# Antibody recognition of a loop and strand surface on DR_0483

A surface that mixes charged groups, exposed backbone and nonpolar side chains poses a difficult chemical problem. A binder must cover the greasy patches while replacing the hydrogen bonds that nearby polar groups would otherwise make with water. The UPF0225 protein DR_0483 from Deinococcus radiodurans presented such a surface to an antibody Fv.

Target sequence: MSRPTGPQFWPPFKPCPCGSGRSYAACCQPFHTGERDAPTPEALMRSRYAAYALADADYVRRTWHPDTVPAELDLNDGVKYTGLRIHRAEGDEVEFTASMKGPDGQPHNMRERSRFVQLDGRWVYLDAAE

Starting antibody: VH: QVQLVQSGAEVKKPGASVKVSCKASGYTFTDHFMHWVRQAPGQGLEWMGRIFPKDGITKYAPRLQDRVTMTRDTSTSTVYMELSSLRSEDTAVYYCARLFSPGEAYWGQGTTVTVSS VL: DVVMTQSPLSLPVTLGQPASISCKSSQSLYVFGVGTYLNWFQQRPGQSPRRLIYWNSKRASGVPDRFSGSGSGTDFTLKISRVEAEDVGVYYCMQNLEFPYTFGQGTRLEIK

In silico complex, binder last:
């Protein structure tokens, strides 16, 4: 099954895929378009989740620390992102559970405590914390 | 342009400690992990640990965790690796390295540490 | 610890001929949504190591295109399409998925 590698269109008035309860235009779209940088680790985490859900590999990669970023990222793999729950957002860390369905329809949850840092005044994802 | 320059060779007795320095230049020191890798004579490579200089947070190989300490001085752009309770098996060349950024990896020239009675 | 097993450990090759080095990991190095955490390093006699390949198949800057990496899951291969005299040295695969990061034992490449 072959799909375009570009991001899925998401109408700006629809609820943001990150699950914040705000519209895409009022939540993550300004970060995806580059109008603004995410101002906190939580905002960045939400915007990266939304970018995964929309198959926006460029945004995911450019918000990733260069020492940990994958060389290539394929988000046209049949995975659907079905939810995000933030458990804790403190300092430079965000703990969350991302819910998804694989191409076989099986549900998966991924829980991670993610660490973030600023590079040149912009937040980026660093790695999973210990 | 990126350079990692390490301190000179050391000869130590068993039970002593050694502290190797690695001075970085040509890039923003606090923005990149620094790794330490050692190589015993005629042997392969062993990853020892890493430090993120911005916050000083470290991760060590478990079999060295009780004896290794990595620190940094952001004012001199220098990372330090200290290995205590030295044994003859710690005889090796010790490298600092910036390993995983896109493009090119950078390695220090290596520091020979010899542990002998 | 993830064990990285290389074969062969010694690889004599005729100049100009291809060479192939195998690396097997004790667990999958693929992470969904990220990639494959497999690297190849070269160490020429008397020198510091040099990164050849990262993320399984991406050549590092300045690495000739005669070097290529491939594989998936637990089975990986470094290929040199035409061995040159400067390729003499020891080649290491390395995983950076789980701590501690681990190297294979090394493959010594020599010209016959």
């Amino acid at each position: 099954m072959s799909r375009p590698t570009g991001p899925q269109f998401w109408p700006p008035f629809k609820p943001c895929p990150c699950g914040s309860g705000r519209s895409y235009a009022a939540c993550c779209q300004p970060f995806h378009t580059g109008e603004r940088d995410a101002p906190t680790p939580e905002a960045l985490m939400r915007s990266r989740y939304a970018a995964y859900a929309l198959a926006d590999a460029d945004y995911v990669r450019r918000t990733w620390h260069p020492d940990t970023v994958p060389a290539e990222l394929d988000l046209n793999d049949g995975v659907k992102y079905t939810g995000l729950r933030i458990h804790r957002a403190e300092g430079d860390e965000v703990e969350f559970t991302a819910s998804m369905k694989g191409p076989d329809g099986q549900p998966h949850n991924m829980r991670e405590r993610s660490r973030f840092v600023q590079l040149d005044g912009r937040w980026v994802y660093l790695d999973a914390a210990e | 342009q990126v350079q990692l320059v390490q301190s000179g060779a050391e000869v130590k007795k068993p039970g002593a400690s050694v502290k190797v320095s690695c001075k970085a230049s040509g890039y923003t020191f606090t923005d990149h992990f620094m790794h330490w890798v050692r190589q015993a004579p005629g042997q392969g490579l062993e990853w020892m640990g890493r430090i993120f200089p911005k916050d000083g947070i470290t991760k060590y190989a478990p079999r060295l965790q009780d004896r290794v300490t990595m620190t940094r001085d952001t004012s001199t752009s220098t990372v330090y690796m200290e290995l205590s309770s030295l044994r003859s098996e710690d005889t090796a060349v010790y490298y600092c390295a910036r390993l995983f950024s896109p493009g090119e990896a950078y390695w220090g020239q290596g520091t020979t540490v010899t542990v002998s009675s | 610890d993830v064990v990285m097993t290389q074969s062969p450990l010694s690889l004599p090759v005729t100049l100009g001929q291809p060479a192939s080095i195998s690396c097997k990991s004790s667990q999958s190095l693929y992470v969904f949504g990220v990639g494959t955490y497999l690297n190849w390093f070269q160490q020429r006699p008397g020198q510091s190591p040099r990164r050849l390949i990262y993320w399984n198949s991406k050549r590092a800057s300045g690495v000739p295109d005669r070097f290529s990496g491939s594989g998936s899951g637990t089975d990986f291969t470094l290929k040199i399409s035409r061995v040159e005299a400067e390729d003499v040295g020891v080649y290491y695969c390395m995983q950076n998925l789980e701590f501690p990061y681990t190297f294979g034992q090394g493959t010594r490449l020599e010209i016959k």

All structures and effects on binding described here were computed, not measured. Antibody residues carry the prefix VH or VL and are numbered sequentially along each chain; residues without a prefix belong to the target.

In the starting model, VH met the loop residues His65 to Asp67 and the strands bearing Arg115, Val117, Leu126 and Asp127. VL lay mainly farther along the loop, around Pro70 and Val79. Each mutant was made from and compared with the reference, meaning the best design up to that point.

## VH CDR2 and the VL loops

Mutation of VH arginine 50 to threonine was predicted to be strongly deleterious. The arginine had formed a salt bridge with Asp127, despite lying near the positive Arg115. Loss of that bridge was a plausible cause, but the mutant could not be placed reliably on the target.

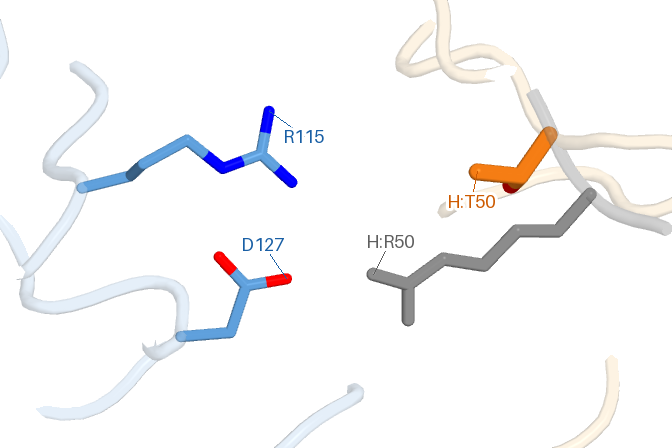
VH arginine 50 (gray, old side chain) to threonine (orange, new side chain), with target residues Arg115 and Asp127 in blue. Here and below, any dashes link polar atoms that lie close in one sampled model; the discussion ignores those that don't recur across predictions.

A mutant combining VL glycine 33 to arginine with VL valine 34 to tyrosine was predicted to bind better and became the reference. The glycine had offered only a backbone hydrogen bond to Tyr52. The arginine paired with Asp77, hydrogen-bonded to Tyr81 and the Asp74 backbone, and lay against Tyr52 and Leu75. The tyrosine kept the valine's contact with Trp64, exchanged Pro70 for Tyr125, and hydrogen-bonded to Glu112 and Tyr125. Both larger side chains reached new polar partners, so neither could be credited alone.

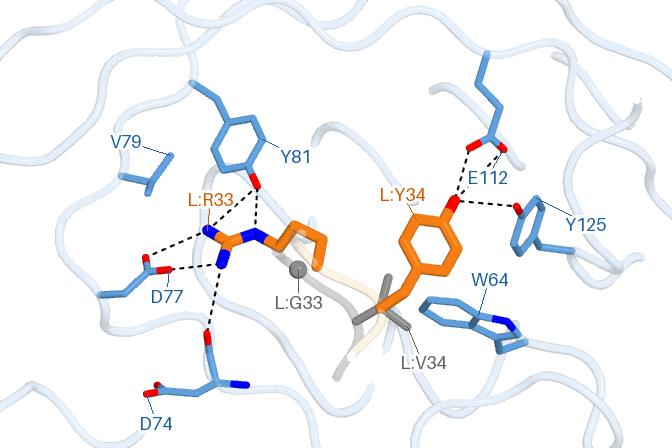
VL glycine 33 to arginine and VL valine 34 to tyrosine, with Trp64, Asp74, Asp77, Tyr81, Glu112 and Tyr125.

Changing VL phenylalanine 32 to methionine was predicted to be neutral, and the reference was kept. The ring had rested on Val79 and Met100, whereas methionine found no lasting partner. Either that packing mattered little or gains elsewhere, including a salt bridge between VH Lys59 and Glu130, offset its loss.

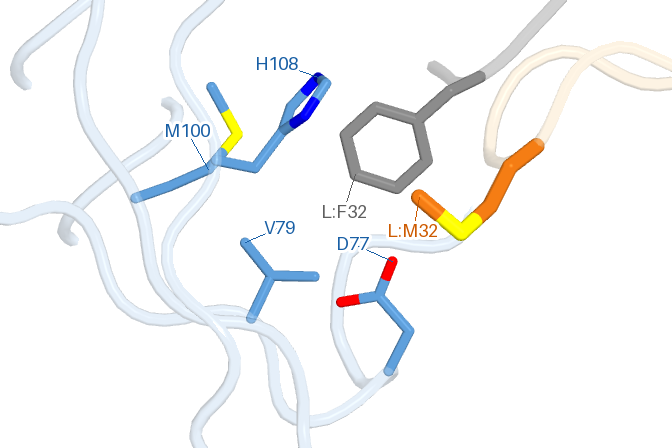
VL phenylalanine 32 to methionine, with Asp77, Val79, Met100 and His108.

VL tryptophan 55 to methionine was computed to be unfavorable. Tryptophan had covered Val69, Pro70 and Ala71 and hydrogen-bonded to the Val69 backbone; methionine touched only Ala71. This stretch of loop appeared to suit a broad ring with a hydrogen-bond donor, features that methionine lacks.

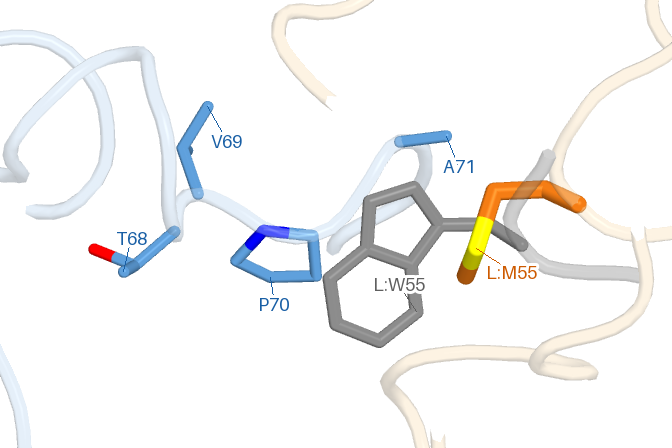
VL tryptophan 55 to methionine, beside Thr68, Val69, Pro70 and Ala71.

## Contacts along the loop from His65 to Asp77

The mutant carrying VH aspartate 31 to lysine and VH phenylalanine 52 to asparagine was predicted to bind far worse. Lysine turned a like-charge approach to Asp120 into a salt bridge, but the backbone hydrogen bond to His65 and the contact with Leu119 disappeared. Asparagine only grazed Val117, where phenylalanine had packed against both Val117 and His65. The new charge pair apparently could not repay these losses, although the cost of each mutation was not separated.

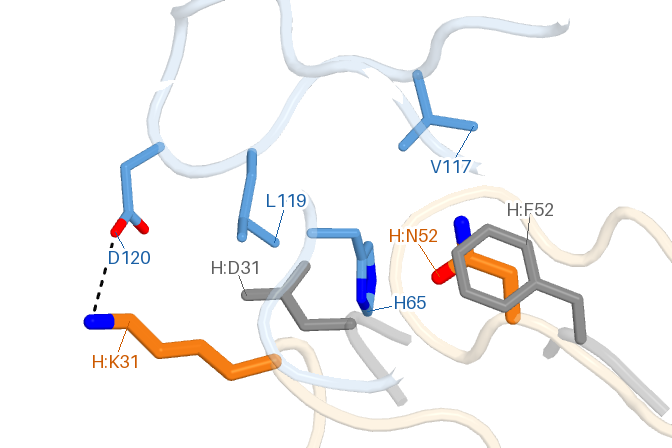
VH aspartate 31 to lysine and VH phenylalanine 52 to asparagine, with His65, Val117, Leu119 and Asp120.

Together, VH serine 101 to arginine and VL tyrosine 34 to methionine were predicted to be deleterious. The serine had hydrogen-bonded to Asp67, while arginine, despite its complementary charge, hardly engaged Pro66 or Asp67. Methionine lay against Trp64 and Pro70 but lacked the tyrosine's hydrogen bonds to Glu112 and Tyr125. Polar losses at either position could have been responsible.

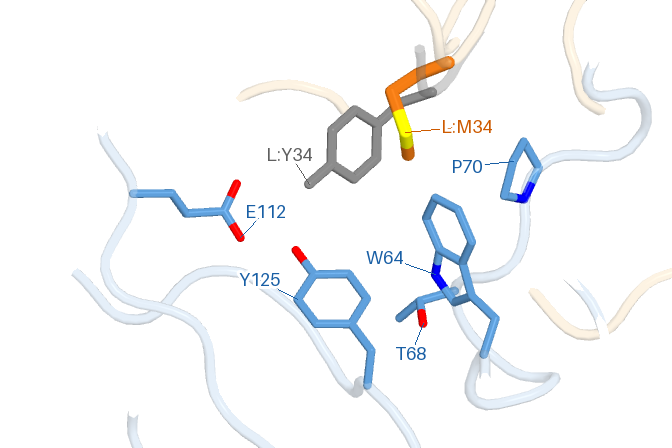
VL tyrosine 34 to methionine, with Trp64, Pro70, Glu112 and Tyr125.

Pairing VH aspartate 31 to tyrosine with VH serine 101 to isoleucine was computed to be highly unfavorable. Tyrosine preserved the contacts with His65 and Leu119, adding packing against Gln118 and a hydrogen bond to the Asp120 backbone. Isoleucine could not replace the serine's hydrogen bond to Asp67, and VH Phe33 also lost its packing there. Disturbance around Asp67 was one possible explanation, but neither mutation was tested alone.

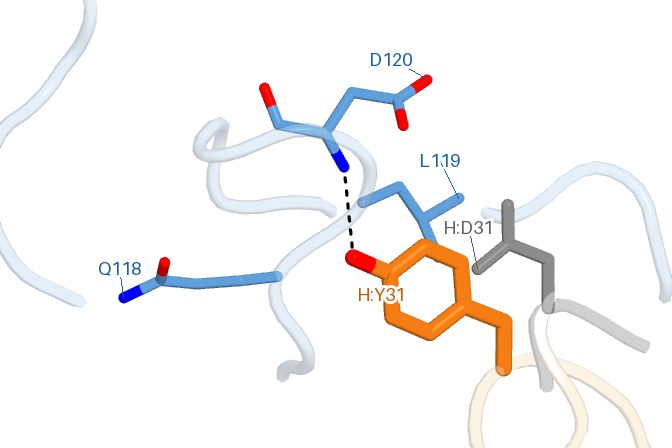
VH aspartate 31 to tyrosine, beside Gln118, Leu119 and Asp120.

With VL arginine 33 to tyrosine, the antibody was predicted to bind much worse. No dependable binding geometry emerged, leaving the new contacts unknown. A neutral ring cannot reproduce the arginine's salt bridge to Asp77, which may have contributed.

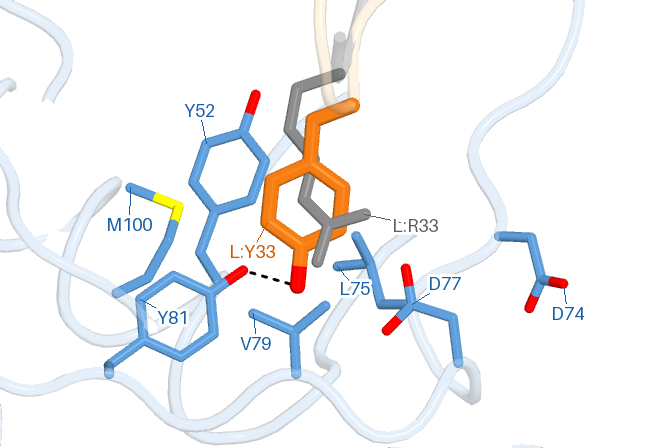
VL arginine 33 to tyrosine, with Tyr52, Asp74, Leu75, Asp77 and Tyr81.

VH serine 101 to lysine was predicted to be slightly deleterious. The hydrogen bond to Asp67 gave way to glancing contact with Pro66 and Asp67. As with arginine at this position, placing a positive charge near the carboxylate did not produce a salt bridge.

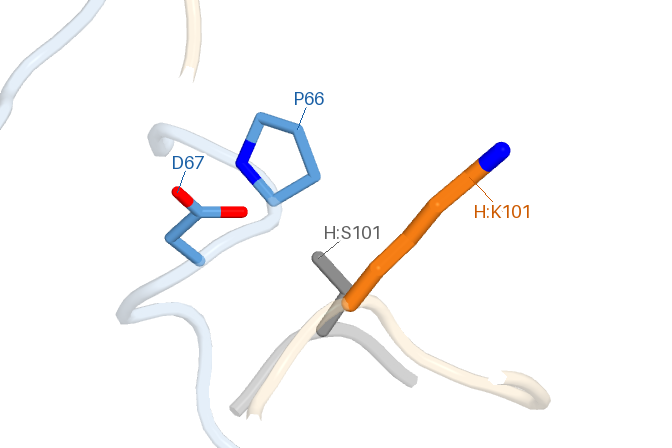
VH serine 101 to lysine, beside Pro66 and Asp67.

Mutating VH phenylalanine 33 to asparagine was computed to be very unfavorable. Phenylalanine had packed against Asp67 and Leu126 while its backbone hydrogen-bonded to Asp67. Asparagine scarcely reached either residue, suggesting that the ring's bulk was needed to span loop and strand.

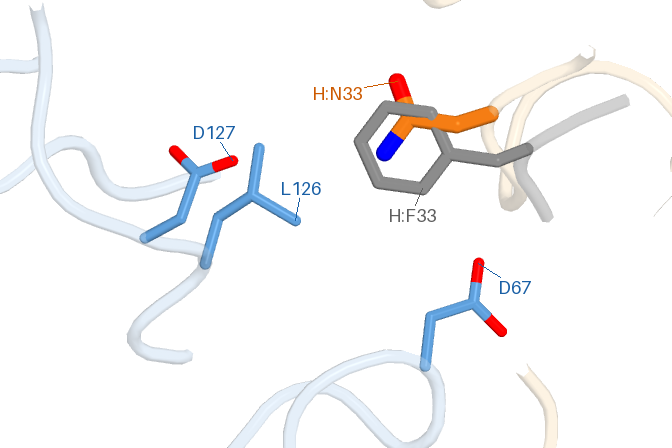
VH phenylalanine 33 to asparagine, with Asp67, Leu126 and Asp127.

## VH CDR3 and the two CDR1 loops

VH phenylalanine 100 to proline was predicted to be beneficial, and this mutant became the reference. Neither residue made more than marginal contact with Pro66 and Asp67, so direct contacts did not explain the gain. The neighboring VH Ser101, however, exchanged its hydrogen bond to Asp67 for a backbone-to-backbone bond with Pro66 and settled against Asp67 and Thr68. Proline restricts backbone rotation and may have favored a better-fitting loop shape.

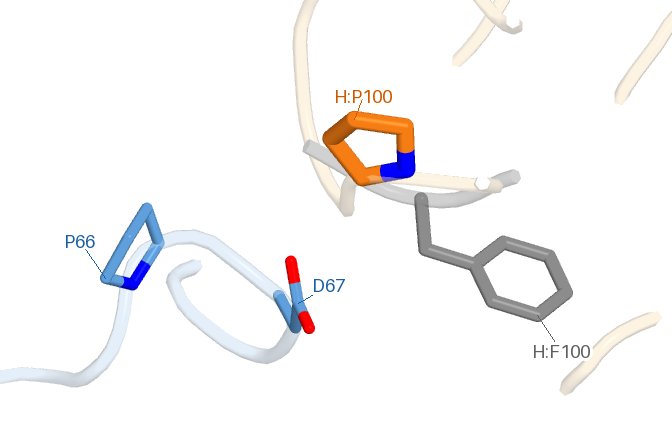
VH phenylalanine 100 to proline, near Pro66 and Asp67.

The conservative mutation of VH aspartate 31 to glutamate was computed to be slightly unfavorable. Glutamate kept the His65 and Leu119 contacts and added a hydrogen bond to the Asp120 backbone, but remained near that residue's negative charge. Meanwhile, VH His32 lost its hydrogen bond and packing with Asp67, which perhaps outweighed the addition.

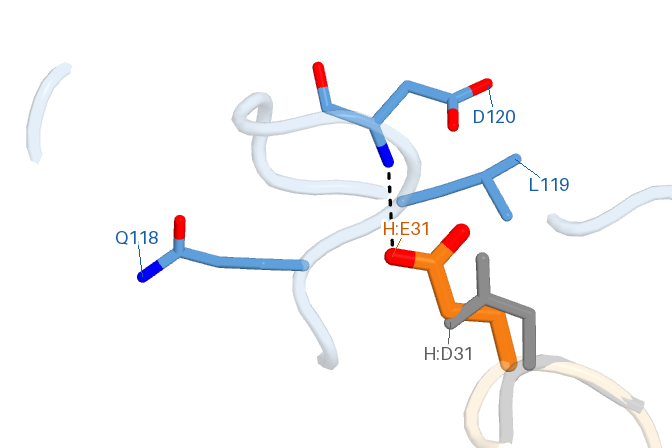
VH aspartate 31 to glutamate, with Gln118, Leu119 and Asp120.

A mutant with VH phenylalanine 33 to valine was predicted to bind far worse. The backbone hydrogen bond to Asp67 survived, but packing against Asp67 and Leu126 did not, and VH Ser101 lost its bond to Pro66. Taken with the asparagine result, this suggested that a small side chain was inadequate here, whether polar or nonpolar.

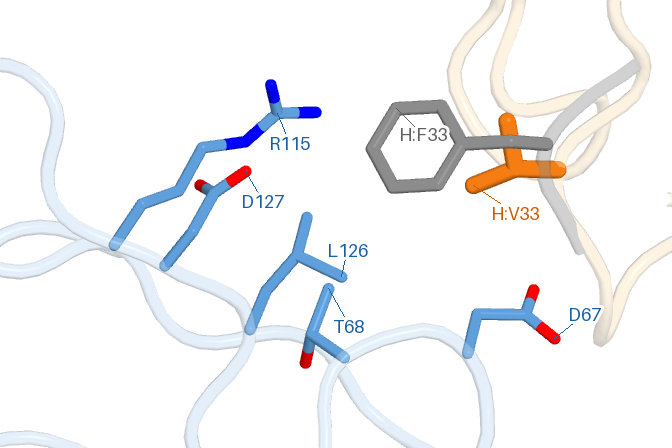
VH phenylalanine 33 to valine, with Asp67, Arg115, Leu126 and Asp127.

VL arginine 33 to phenylalanine was predicted to be severely deleterious. In this reference, arginine lay against Leu75, Val79 and Tyr81, paired with Asp77 and hydrogen-bonded to Tyr81. Phenylalanine met the rings of Tyr52 and Tyr81 but made neither polar interaction. Aromatic packing seemed a poor substitute for the guanidinium group.

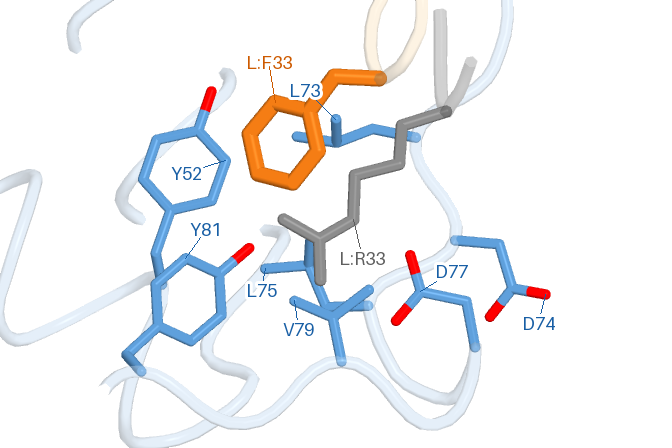
VL arginine 33 to phenylalanine, with Tyr52, Leu75, Asp77, Val79 and Tyr81.

Changing VH serine 101 to asparagine gave a mutant predicted to bind worse. Serine had fitted along Asp67, Thr68 and Val69, bonding to the backbones of Pro66 and Val69. Asparagine bonded instead to the backbones of Asp67 and Thr68 and packed only against Thr68. The smaller serine probably followed the target loop more closely.

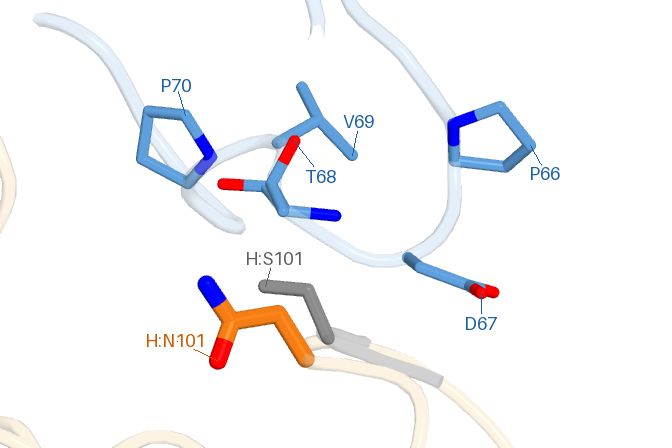
VH serine 101 to asparagine, beside the target loop from Pro66 to Pro70.

## The strand surface and the loop aspartates

The combination of VH lysine 54 to tyrosine and VH serine 101 to asparagine was computed to be strongly unfavorable. Tyrosine rested on Val117 but gave up the lysine's hydrogen bond to the Gln118 backbone, while asparagine again shifted the backbone pairing from Pro66 to Asp67. Because asparagine alone had cost less against the same reference, the tyrosine probably added to the penalty.

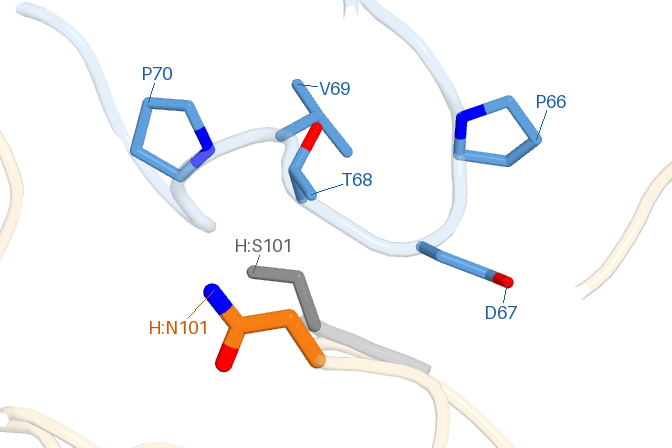
VH serine 101 to asparagine, with Pro66, Asp67, Thr68, Val69 and Pro70.

VH phenylalanine 33 to tyrosine was predicted to be slightly beneficial and was carried into the reference. The residue retained its backbone hydrogen bond to Asp67 and its packing against Asp67 and Leu126, and gained hydrogen bonds to Arg115 and Asp127. A hydroxyl can both donate and accept, which plausibly suited this oppositely charged pair.

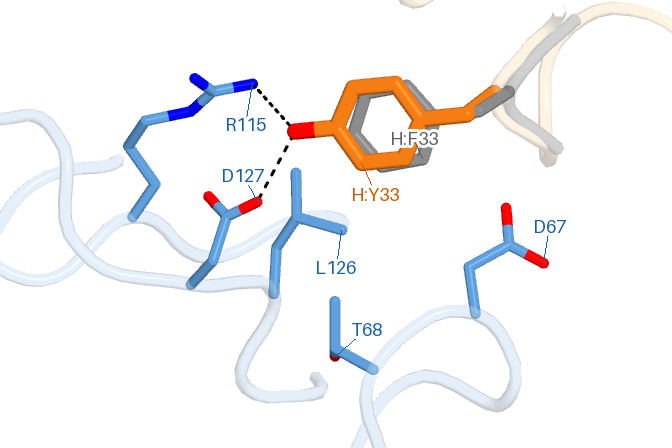
VH phenylalanine 33 to tyrosine, with Asp67, Arg115, Leu126 and Asp127.

A mutant bearing VH arginine 98 to isoleucine and VL arginine 33 to asparagine was predicted to bind much worse. VH Arg98 had formed a salt bridge with Asp67, whereas isoleucine made no persistent contact. Asparagine still touched and hydrogen-bonded to Asp77, but lost the charge pairing and the contacts with Leu75, Val79 and Tyr81. Either mutation, or both, could have caused the decline.

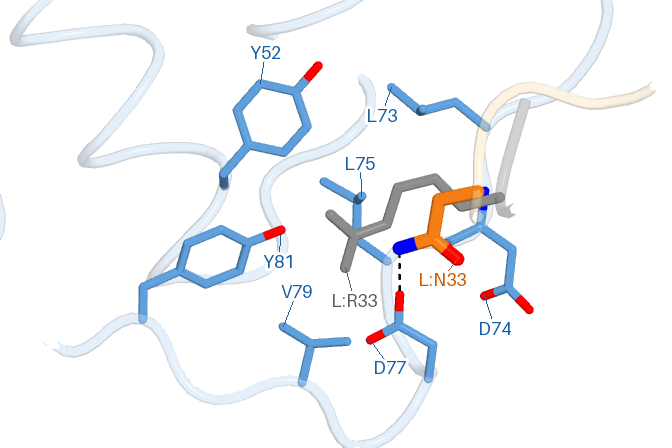
VL arginine 33 to asparagine, with Leu75, Asp77, Val79 and Tyr81.

## The interface as a whole

The best design combined VH phenylalanine 33 to tyrosine, VH phenylalanine 100 to proline, VL glycine 33 to arginine and VL valine 34 to tyrosine. It was predicted to bind far better than the starting antibody, and its interface was modelled with confidence.

Final antibody: VH: QVQLVQSGAEVKKPGASVKVSCKASGYTFTDHYMHWVRQAPGQGLEWMGRIFPKDGITKYAPRLQDRVTMTRDTSTSTVYMELSSLRSEDTAVYYCARLPSPGEAYWGQGTTVTVSS VL: DVVMTQSPLSLPVTLGQPASISCKSSQSLYVFRYGTYLNWFQQRPGQSPRRLIYWNSKRASGVPDRFSGSGSGTDFTLKISRVEAEDVGVYYCMQNLEFPYTFGQGTRLEIK

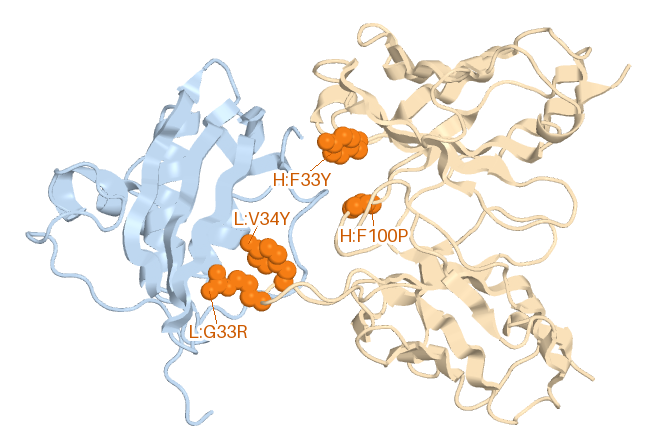
The whole final complex, with the target in pale blue, the antibody in pale orange and side chains that differ from the start as orange spheres.

On the VL side, the predictions favored arginine at position 33, where it paired with Asp77 and hydrogen-bonded to Tyr81, and a broad tryptophan ring at position 55 over Pro70 and Ala71. VL Tyr34 ended against Trp64, Pro70 and Leu73 with a hydrogen bond to Tyr52, but its partners varied among models and its contribution was never isolated. VL position 32 tolerated methionine.

On the VH side, the predictions favored an aromatic ring at position 33 between Asp67 and Leu126, with a slight preference for tyrosine, and proline at 100 followed by a small serine at 101 against the target backbone. They also favored keeping VH Arg50 opposite Asp127 and, more weakly, VH Asp31 beside His65. Support for VH Phe52, VH Lys54 and VH Arg98 came only from double mutants.

The predictions argued against shrinking the rings at VH 33 and VL 55, replacing the salt-bridging arginines with neutral residues, or enlarging VH Ser101. New polar contacts tended to be favored when they came with little loss of the packing and hydrogen bonds already in place.